# An antibody Fv against a Chloroflexota aspartyl protease

The starting design was an antibody Fv, with a heavy chain (HC) and a light chain (LC), modelled against an aspartyl protease from Chloroflexota. All structures and outcomes described here came from computation, and no affinity was measured.

Target sequence: MGVTYARGSITGKSGSRPYEFLVDTGATWLSIPPADIGVLELEALGRNAPITTPNGVFYLPLYRADGVLEGVPFSTYLVEAYIPIVGYRLLQDLGFVVDVLEERIALRTEWLGNLP

Starting design: VH: EVQLQESGPSLVKPSQTLSLTCSVTGDSKTIVDYSWIRKFPGNKLEYMGYIDSDDDTGYHPSLKSRISITRDTSKNQYYLQLNSVTTEDTATYYCARGLMEYWGQGTSVTVSS VL: DIVLTQSPATLSVTPGDSVSLSCRASQSVDKSLHWYQQKSHESPRLLIKYASKSASGIPSRFSGSGSGTDFTLSINSVETEDFGMYFCQQNYNDHQTFGGGTKLEIK

Here is the predicted structure of the unmutated complex.
């Protein structure tokens, strides 16, 4: 019984970086470390994203980038965080479910097809 | 290098619609917001609103009923419409890209009978 | 709305002086505070982003500091091309606002 990770990549102006994202359905946003935003040359959009916590809301710069999550291409918003995280917004947009028992994510259509 | 240039009428009559165009040239591999800002006589700056790469917009609350920001991605142009103008809308209008690192040169608009 | 109050309104200096410009927010904007320069007949130019990060191509004599409600733009050894208007701007939430500006002029 452990945490779920998902593999993917983020593409910026200077190329792509691979990630192992912590799957966190309590987080809104996709996130990567601040240093990687610089390496990928991502530009701030010009507004902030709200980050809601049990203790209130704070704001972080909002970015947009292309990438791949478990083989599925995406274009989405992201923010900085100390560790790479994939939040519920991208999971919902791509149609993933979190399989806590198998510690992986799967496309909803494939997951439903495998039910007993 | 990214360059922005505003164009449109310099004189508009009260109650009419102000329509401005922001033309963008240069490399744009990164998708960011575009914004409209105006500078009133007396050096007061007002953020008017933005449009993002999904065509979602956000507007200053005082302008919400009469402003529209749109774009044409094939021409790389961004448009401002401001309805029912009054003399209080006399200003220099700017478009800006991203965290407002790139600004157009500005276009002066006078609203007068 | 978050009100940004800049002071002083005018600052008269001799080239070579070092100066500090103040921007105070009516509520916390964390580090979402940016500084612009606008010279006569020019468009605004971004100097400092996120309170303390230099924008691309900005001379090292410009620096920013602060967080929350109190912010400072510092110019070490003012040069003749630095005279003009300076504005702070916040994008902490959806209602972005600008300060009233500080005019830096030759003494």
């Amino acid at each position: 019984m452990g945490v779920t990770y998902a593999r993917g990549s983020i593409t910026g102006k200077s190329g792509s970086r691979p990630y192992e994202f912590l799957v966190d359905t309590g987080a809104t946003w996709l996130s990567i470390p601040p240093a990687d935003i610089g390496v990928l040359e991502l530009e701030a959009l010009g507004r902030n994203a709200p980050i809601t916590t049990p203790n209130g809301v704070f704001y972080l710069p909002l970015y947009r980038a292309d990438g791949v999550l478990e083989g599925v291409p995406f274009s989405t918003y992201l923010v900085e965080a100390y560790i790479p995280i994939v939040g519920y917004r991208l999971l919902q947009d791509l149609g993933f479910v979190v399989d806590v028992l198998e510690e992986r994510i799967a496309l909803r259509t494939e997951w439903l097809g495998n039910l007993p | 290098e990214v360059q922005l240039q505003e164009s449109g009428p310099s004189l508009v009559k009260p109650s009419q619609t102000l329509s401005l165009t922001c033309s963008v040239t240069g490399d744009s591999k990164t998708i960011v917001d575009y914004s409209w800002i105006r500078k009133f006589p007396g050096n007061k700056l007002e953020y008017m609103g933005y449009i993002d790469s999904d065509d979602d917009t956000g507007y200053h609350p005082s302008l919400k009923s009469r402003i529209s920001i749109t774009r044409d991605t094939s021409k790389n142009q961004y448009y401002l419409q401001l309805n029912s103008v009054t003399t209080e809308d006399t200003a220099t209008y700017y478009c800006a890209r991203g965290l407002m690192e790139y600004w157009g040169q500005g276009t002066s608009v006078t609203v007068s009978s | 709305d978050i009100v940004l109050t800049q002071s002083p309104a005018t600052l008269s200096v001799t080239p070579g002086d070092s100066v500090s410009l103040s921007c105070r927010a009516s509520q916390s904007v964390d580090k979402s505070l940016h500084w612009y320069q606008q010279k006569s007949h020019e468009s605004p130019r971004l100097l400092i982003k996120y309170a303390s990060k230099s924008a691309s191509g900005i001379p090292s004599r410009f620096s920013g500091s602060g967080s929350g409600t109190d912010f400072t733009l510092s110019i070490n050894s003012v040069e003749t091309e630095d005279f003009g208007m300076y504005f702070c701007q916040q994008n902490y939430n959806d209602h972005q606002t600008f300060g009233g500006g500080t005019k830096l002029e030759i003494k």

Numbering runs sequentially along each chain rather than following an antibody scheme. Binder residues are marked HC or LC, and unmarked residues belong to the target.

The Fv sat across the target stretch from Glu43 to Asn48. HC Asp33 and HC Asp52 formed salt bridges with Arg47, HC Asp54 with Arg64, and HC Arg97 with Glu43. Alongside, the light chain hydrogen-bonded to Gly46 and Asn48 and rested against Tyr59. Each candidate made one substitution in the working design, the best so far, and was compared with it.

## The heavy chain around the Leu45 to Arg47 loop

The first candidate, HC Asp52Leu, replaced a CDR-H2 residue that paired with Arg47 and hydrogen-bonded to Tyr77. Its predicted effect was to leave binding about as it was. The leucine lay against Tyr77, and HC Ile31 gained contact with Arg64 and Ser75, while HC Asp33 lost touch with Leu45. New packing may have offset the missing polar bonds. The starting design was kept.

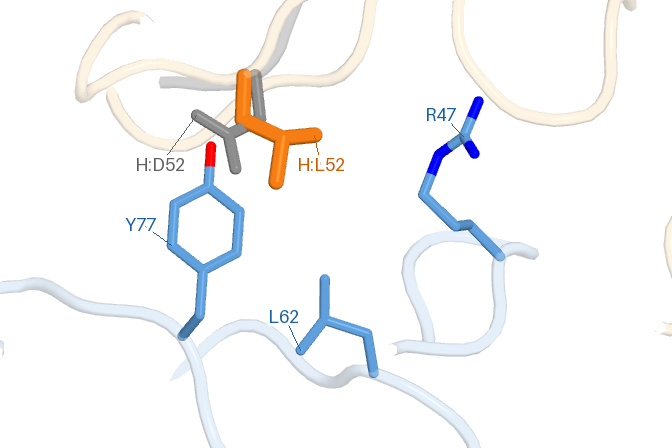
HC Asp52Leu beside Arg47, Leu62 and Tyr77, with the old binder laid onto the new pose, the old side chain gray, the new one orange and target residues blue. Throughout, dashed lines are the polar contacts of just the one model drawn; the text counts only contacts that most of the models share.

HC Gly98Arg put a long, charged side chain in CDR-H3, where the glycine only grazed Ala44, Leu45 and Gly46. The binder's predicted hold on the target was far weaker, and the candidate was dropped. No reliable pose emerged, so crowding against the loop is only a guess at the cause.

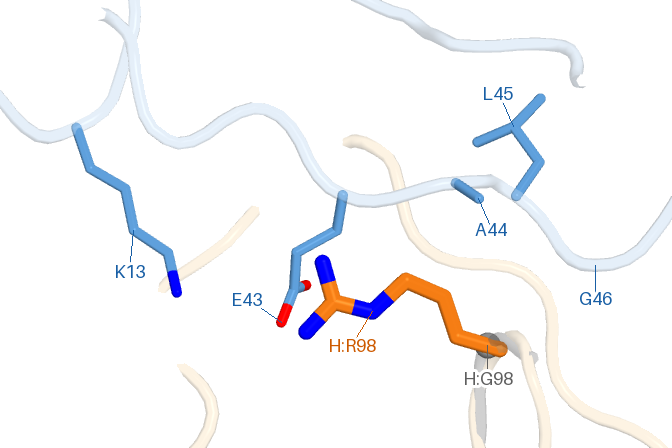
HC Gly98Arg laid onto the earlier design's pose, with Lys13 and Glu43 through Gly46.

HC Gly98Trp placed a large, uncharged ring at the same lightly touching position. The computed verdict was a probable impairment. The tryptophan lay against Gly46 and hydrogen-bonded to its backbone, but the Fv shifted, losing the contacts of HC Asp33 with Leu45 and of HC Arg97 with Glu43. Both replacements suggested little room for bulk here, and the glycine stayed.

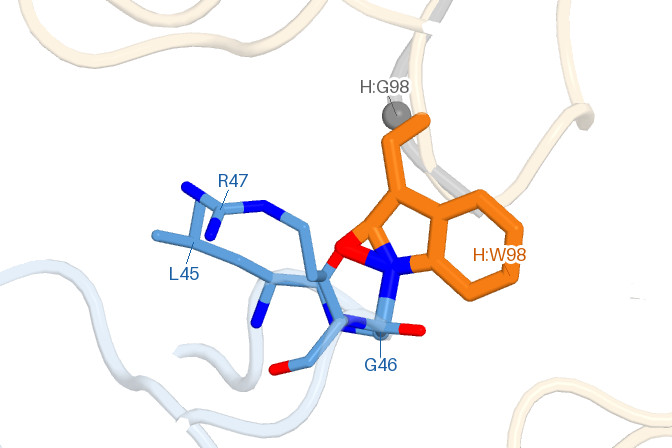
HC Gly98Trp near Leu45, Gly46 and Arg47, with the old binder laid onto the new pose.

HC Val32Ile added a methylene to a CDR-H1 side chain resting on Glu43 and Leu45. Relative to the working design, predicted affinity stayed near baseline. Isoleucine touched the same two residues, as might be expected of so conservative a change, and neighbouring contacts rearranged without net benefit. Valine was retained.

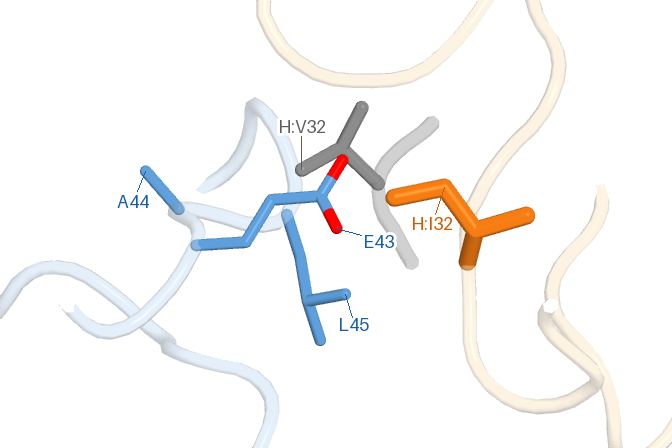
HC Val32Ile with Glu43, Ala44 and Leu45.

## CDR-L3 beside Asn48 and Tyr59

LC Tyr92Arg changed a residue that leaned on Tyr59 and hydrogen-bonded to Asn48 through its backbone. Interaction with the target was predicted to be essentially unaffected. Arginine preserved both contacts, probably because a backbone bond needs no particular side chain and arginine's long stem can also lie against a ring. The substitution was not adopted.

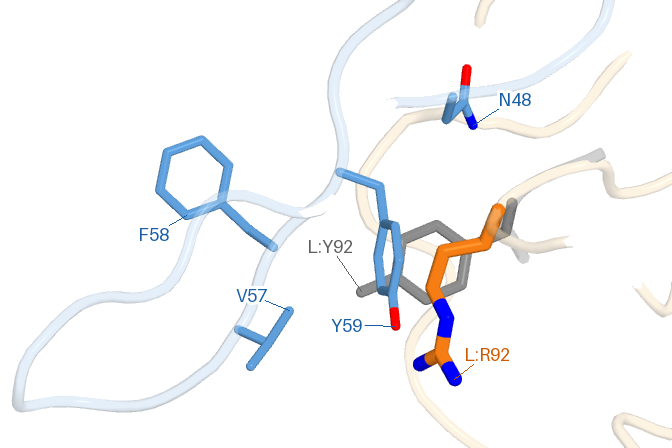
LC Tyr92Arg with Asn48, Val57, Phe58 and Tyr59.

## CDR-H2 and CDR-H1 around Tyr77

HC Asp54His removed a carboxylate that formed a salt bridge with Arg64 and a hydrogen bond with Tyr77. In the prediction, this left binding roughly where it had been. The Fv moved, and the histidine settled against Tyr77 and the helix residues Arg89 and Asp93, hydrogen-bonding to the latter two. These gains may only have balanced the contacts lost at Arg64, Leu45 and Glu43. The working design did not change.

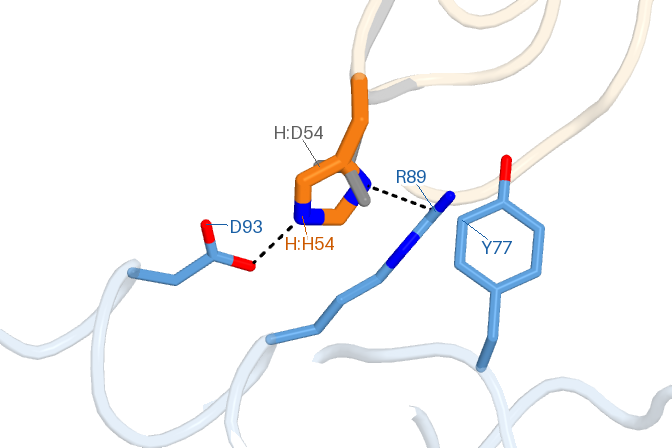
HC Asp54His with Tyr77, Arg89 and Asp93, the old binder laid onto the new pose.

HC Asp54Tyr replaced the same partner of Arg64 and Tyr77 with a larger ring. This variant's modelled hold on the target was stronger. The pose again shifted away from the Leu45 and Glu43 contacts. The tyrosine nestled against Tyr77, Arg89 and Asp93 and hydrogen-bonded to Thr76, while the backbone of HC Ile31 bonded to Arg64. Tyrosine probably filled the space between strand and helix better than histidine had. This candidate became the working design, and later comparisons began from its pose.

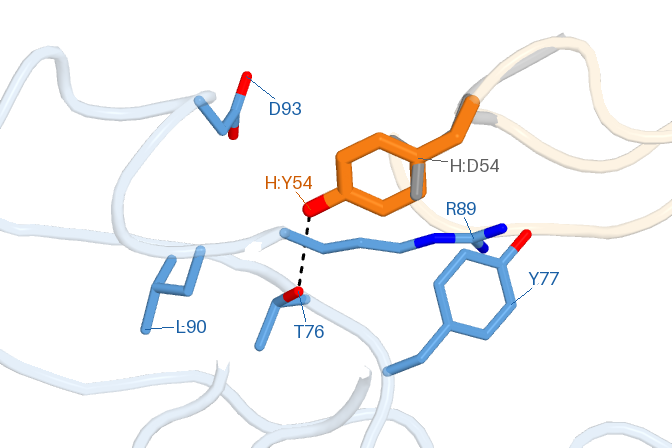
HC Asp54Tyr with Thr76, Tyr77, Arg89, Leu90 and Asp93, the old binder laid onto the new pose.

HC Asp56Trp altered a nearby residue that now formed a salt bridge with Arg89. The prediction pointed to a probable impairment. Tryptophan made contact with Tyr88 and Arg89, but that packing apparently could not repay the loss of the charge pair. The aspartate stayed.

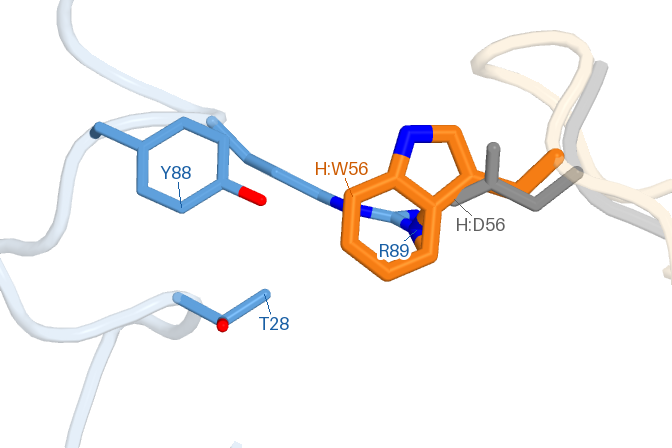
HC Asp56Trp with Thr28, Tyr88 and Arg89.

HC Asp33Pro took away a CDR-H1 salt bridge to Arg47 and a hydrogen bond to Tyr77. Computed affinity remained about level with the working design. Proline fitted against Leu45 and Arg47, and HC Ile31 and HC Ser53 made new hydrogen bonds to Tyr77, although HC Asp52 lost its pairing with Arg89. A compact ring seemed able to substitute packing for charge, but it was not carried forward.

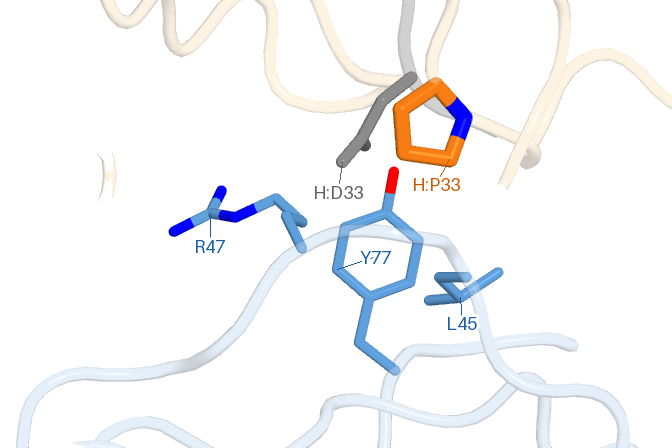
HC Asp33Pro with Leu45, Arg47 and Tyr77.

HC Tyr54Arg exchanged the ring that touched Thr76, Tyr77, Arg89 and Asp93 for a flexible cation. Interaction with the target was predicted to be disfavoured. The arginine formed a salt bridge with Asp93 and a hydrogen bond with Gln92, but it lay close to the positive Arg89 and gave up the contacts with Thr76 and Tyr77. Repulsion and lost ring packing probably outweighed the new bonds, and tyrosine was kept.

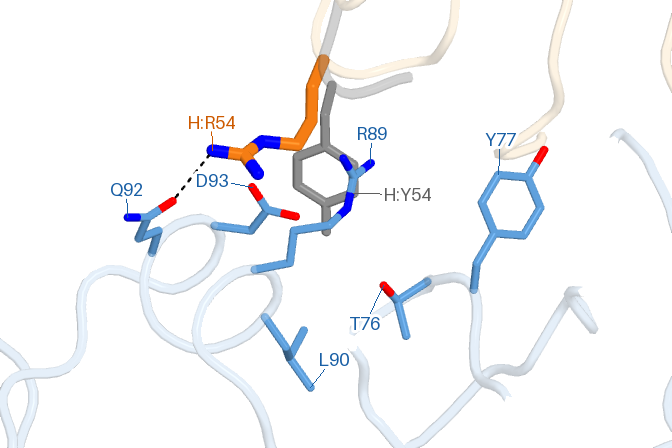
HC Tyr54Arg with Thr76, Tyr77, Arg89, Leu90, Gln92 and Asp93.

## Both chains along the stretch from Leu45 to Pro50

LC Asp94Tyr enlarged a CDR-L3 residue that only brushed Asn48, Pro50 and Tyr59. Its modelled effect was to leave binding much the same. The ring reached Pro50, while heavy-chain contacts were both gained and lost. One extra contact at the margin seemed to count for little, and the substitution was set aside.

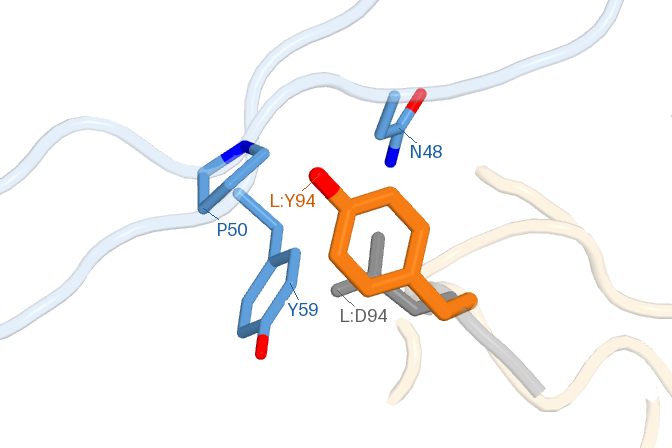
LC Asp94Tyr with Asn48, Pro50 and Tyr59.

HC Asp33Gly deleted the side chain that bonded to Arg47 and Tyr77. The binder's predicted grip was weaker. Glycine scarcely reached Leu45 and Tyr77, and a new salt bridge from HC Asp56 to Arg47 did not make up the difference. Since proline had been tolerated, this position probably needed either a charge pair or packing, and glycine offered neither. Aspartate remained.

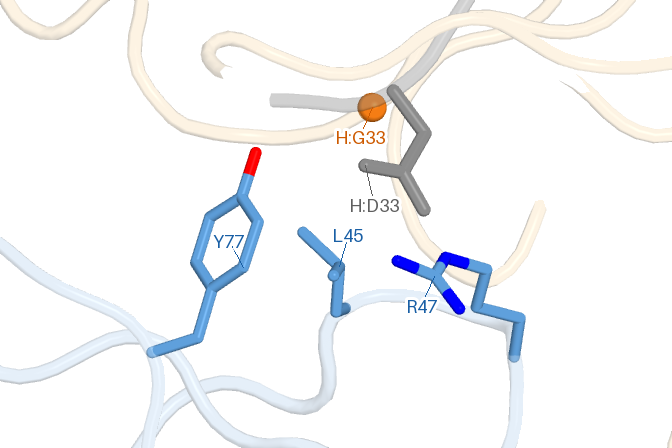
HC Asp33Gly with Leu45, Arg47 and Tyr77.

LC Asn91Tyr replaced a CDR-L3 residue that hydrogen-bonded to the backbone of Gly46. The computed result was a probable wash. The tyrosine lay against Gly46 instead, and its own backbone bonded to Asn48. LC Ser32 also formed a hydrogen bond with Asn48. This looked like an even exchange of contacts, and asparagine was retained.

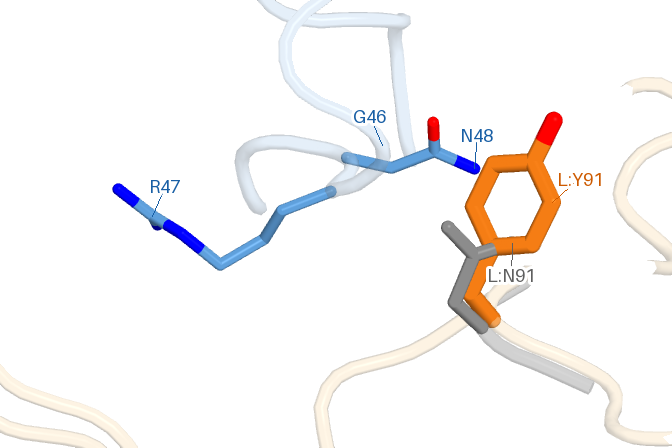
LC Asn91Tyr with Gly46, Arg47 and Asn48.

## The side chains of Arg47 and Asn48

LC Ser32Gly trimmed a CDR-L1 residue that made only glancing contact with Asn48 in the working design. Predicted affinity held near baseline. Glycine had no consistent contact with the target, which suggested that the serine had been contributing little. The working design stood.

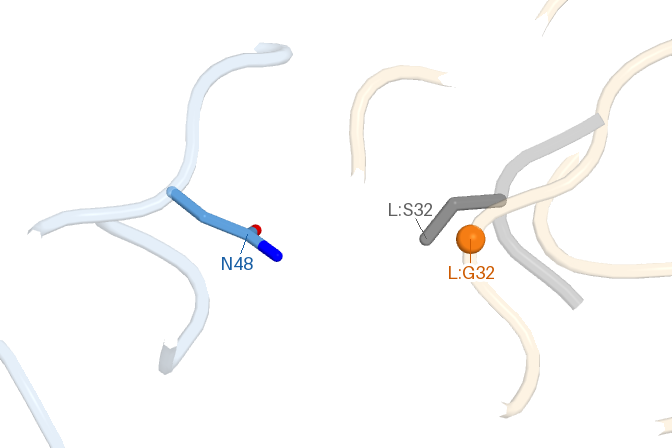
LC Ser32Gly with Asn48.

HC Asp52Lys reversed the charge of a residue that now paired with both Arg47 and Arg89 and touched Tyr77. Interaction with the target was predicted to be strongly disfavoured. The lysine sat against the like-charged Arg47, both salt bridges vanished, and neighbours lost hydrogen bonds to Arg47 and Tyr77. Neutral leucine had been tolerated, though in the starting design, so repulsion probably added to the cost of losing the acid. The candidate was discarded.

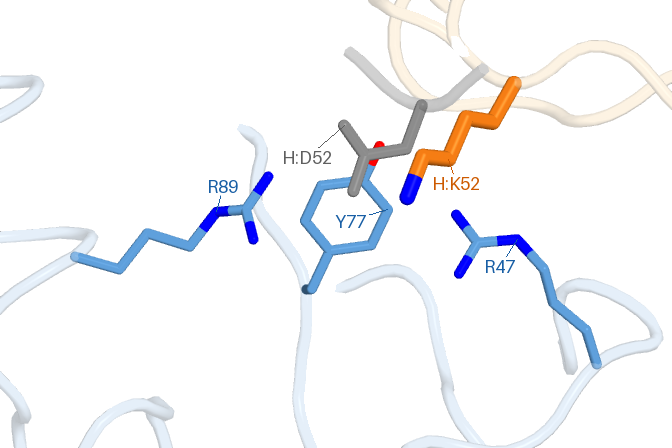
HC Asp52Lys with Arg47, Tyr77 and Arg89.

LC Ser32Asp put a carboxylate in place of the serine that grazed Asn48. The predicted effect was to strengthen binding. Aspartate hydrogen-bonded to Asn48, with no other change in contacts evident. Serine had made such a bond in some models, so the bond alone did not explain the gain, but a longer, charged acceptor may suit the asparagine amide better. This became the working design.

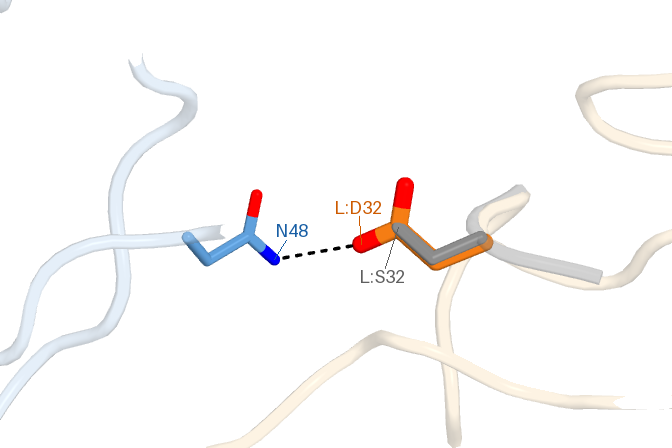
LC Ser32Asp with Asn48.

HC Asp33Lys placed a positive charge where the aspartate bonded to Arg47 and Tyr77. The binder's computed hold on the target was far weaker. No dependable pose was found, leaving no contacts to inspect. Lysine plausibly repelled Arg47 while lacking proline's compact fit, and it was not adopted.

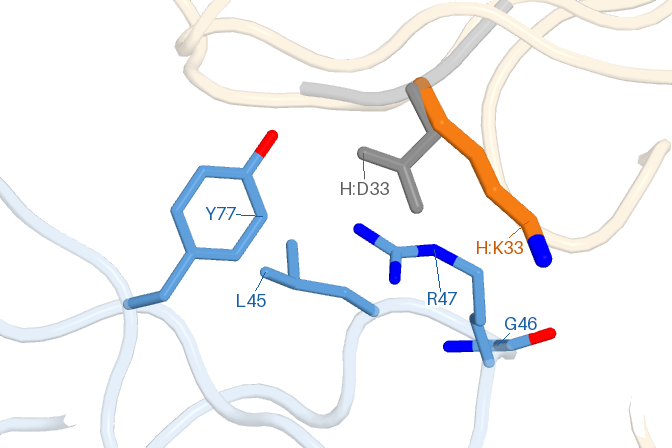
HC Asp33Lys laid onto the earlier design's pose, with Leu45, Gly46, Arg47 and Tyr77.

## The whole interface

The best design carried HC Asp54Tyr and LC Ser32Asp. Its predicted binding was far better than that of the start, although the modelled interface was only moderately certain.

Final design: VH: EVQLQESGPSLVKPSQTLSLTCSVTGDSKTIVDYSWIRKFPGNKLEYMGYIDSYDDTGYHPSLKSRISITRDTSKNQYYLQLNSVTTEDTATYYCARGLMEYWGQGTSVTVSS VL: DIVLTQSPATLSVTPGDSVSLSCRASQSVDKDLHWYQQKSHESPRLLIKYASKSASGIPSRFSGSGSGTDFTLSINSVETEDFGMYFCQQNYNDHQTFGGGTKLEIK

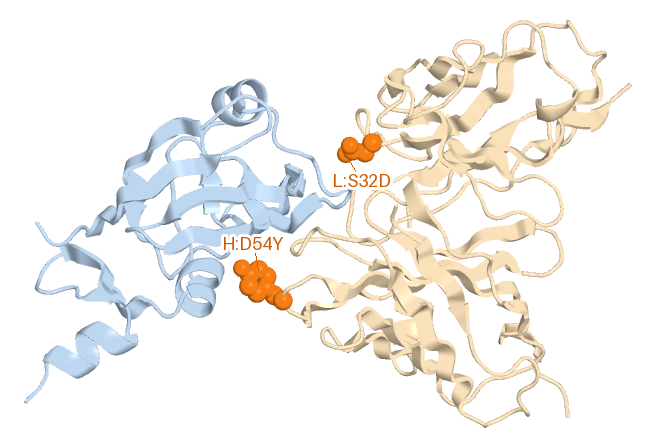
The final complex, with the target pale blue, the binder pale orange and the side chains that differ from the start as orange spheres.

The predictions favoured acidic side chains facing Arg47 and Arg89, supplied by HC Asp33, HC Asp52 and HC Asp56. They favoured tyrosine at HC 54, set between Thr76 and Tyr77 on the strand and Arg89 and Asp93 on the helix, with HC Ile31 and HC Ser53 also covering Tyr77. On the light chain they preferred aspartate at LC 32 to meet Asn48, beside backbone bonds from LC 91 and LC 92. Substitutions at HC 32, LC 91, LC 92 and LC 94 made little predicted difference.

The changes to avoid, by these predictions, were a positive charge at HC 33, HC 52 or HC 54, glycine at HC 33, tryptophan in place of the acid at HC 56, and bulk at HC 98, where glycine suited the close approach to the target's loop.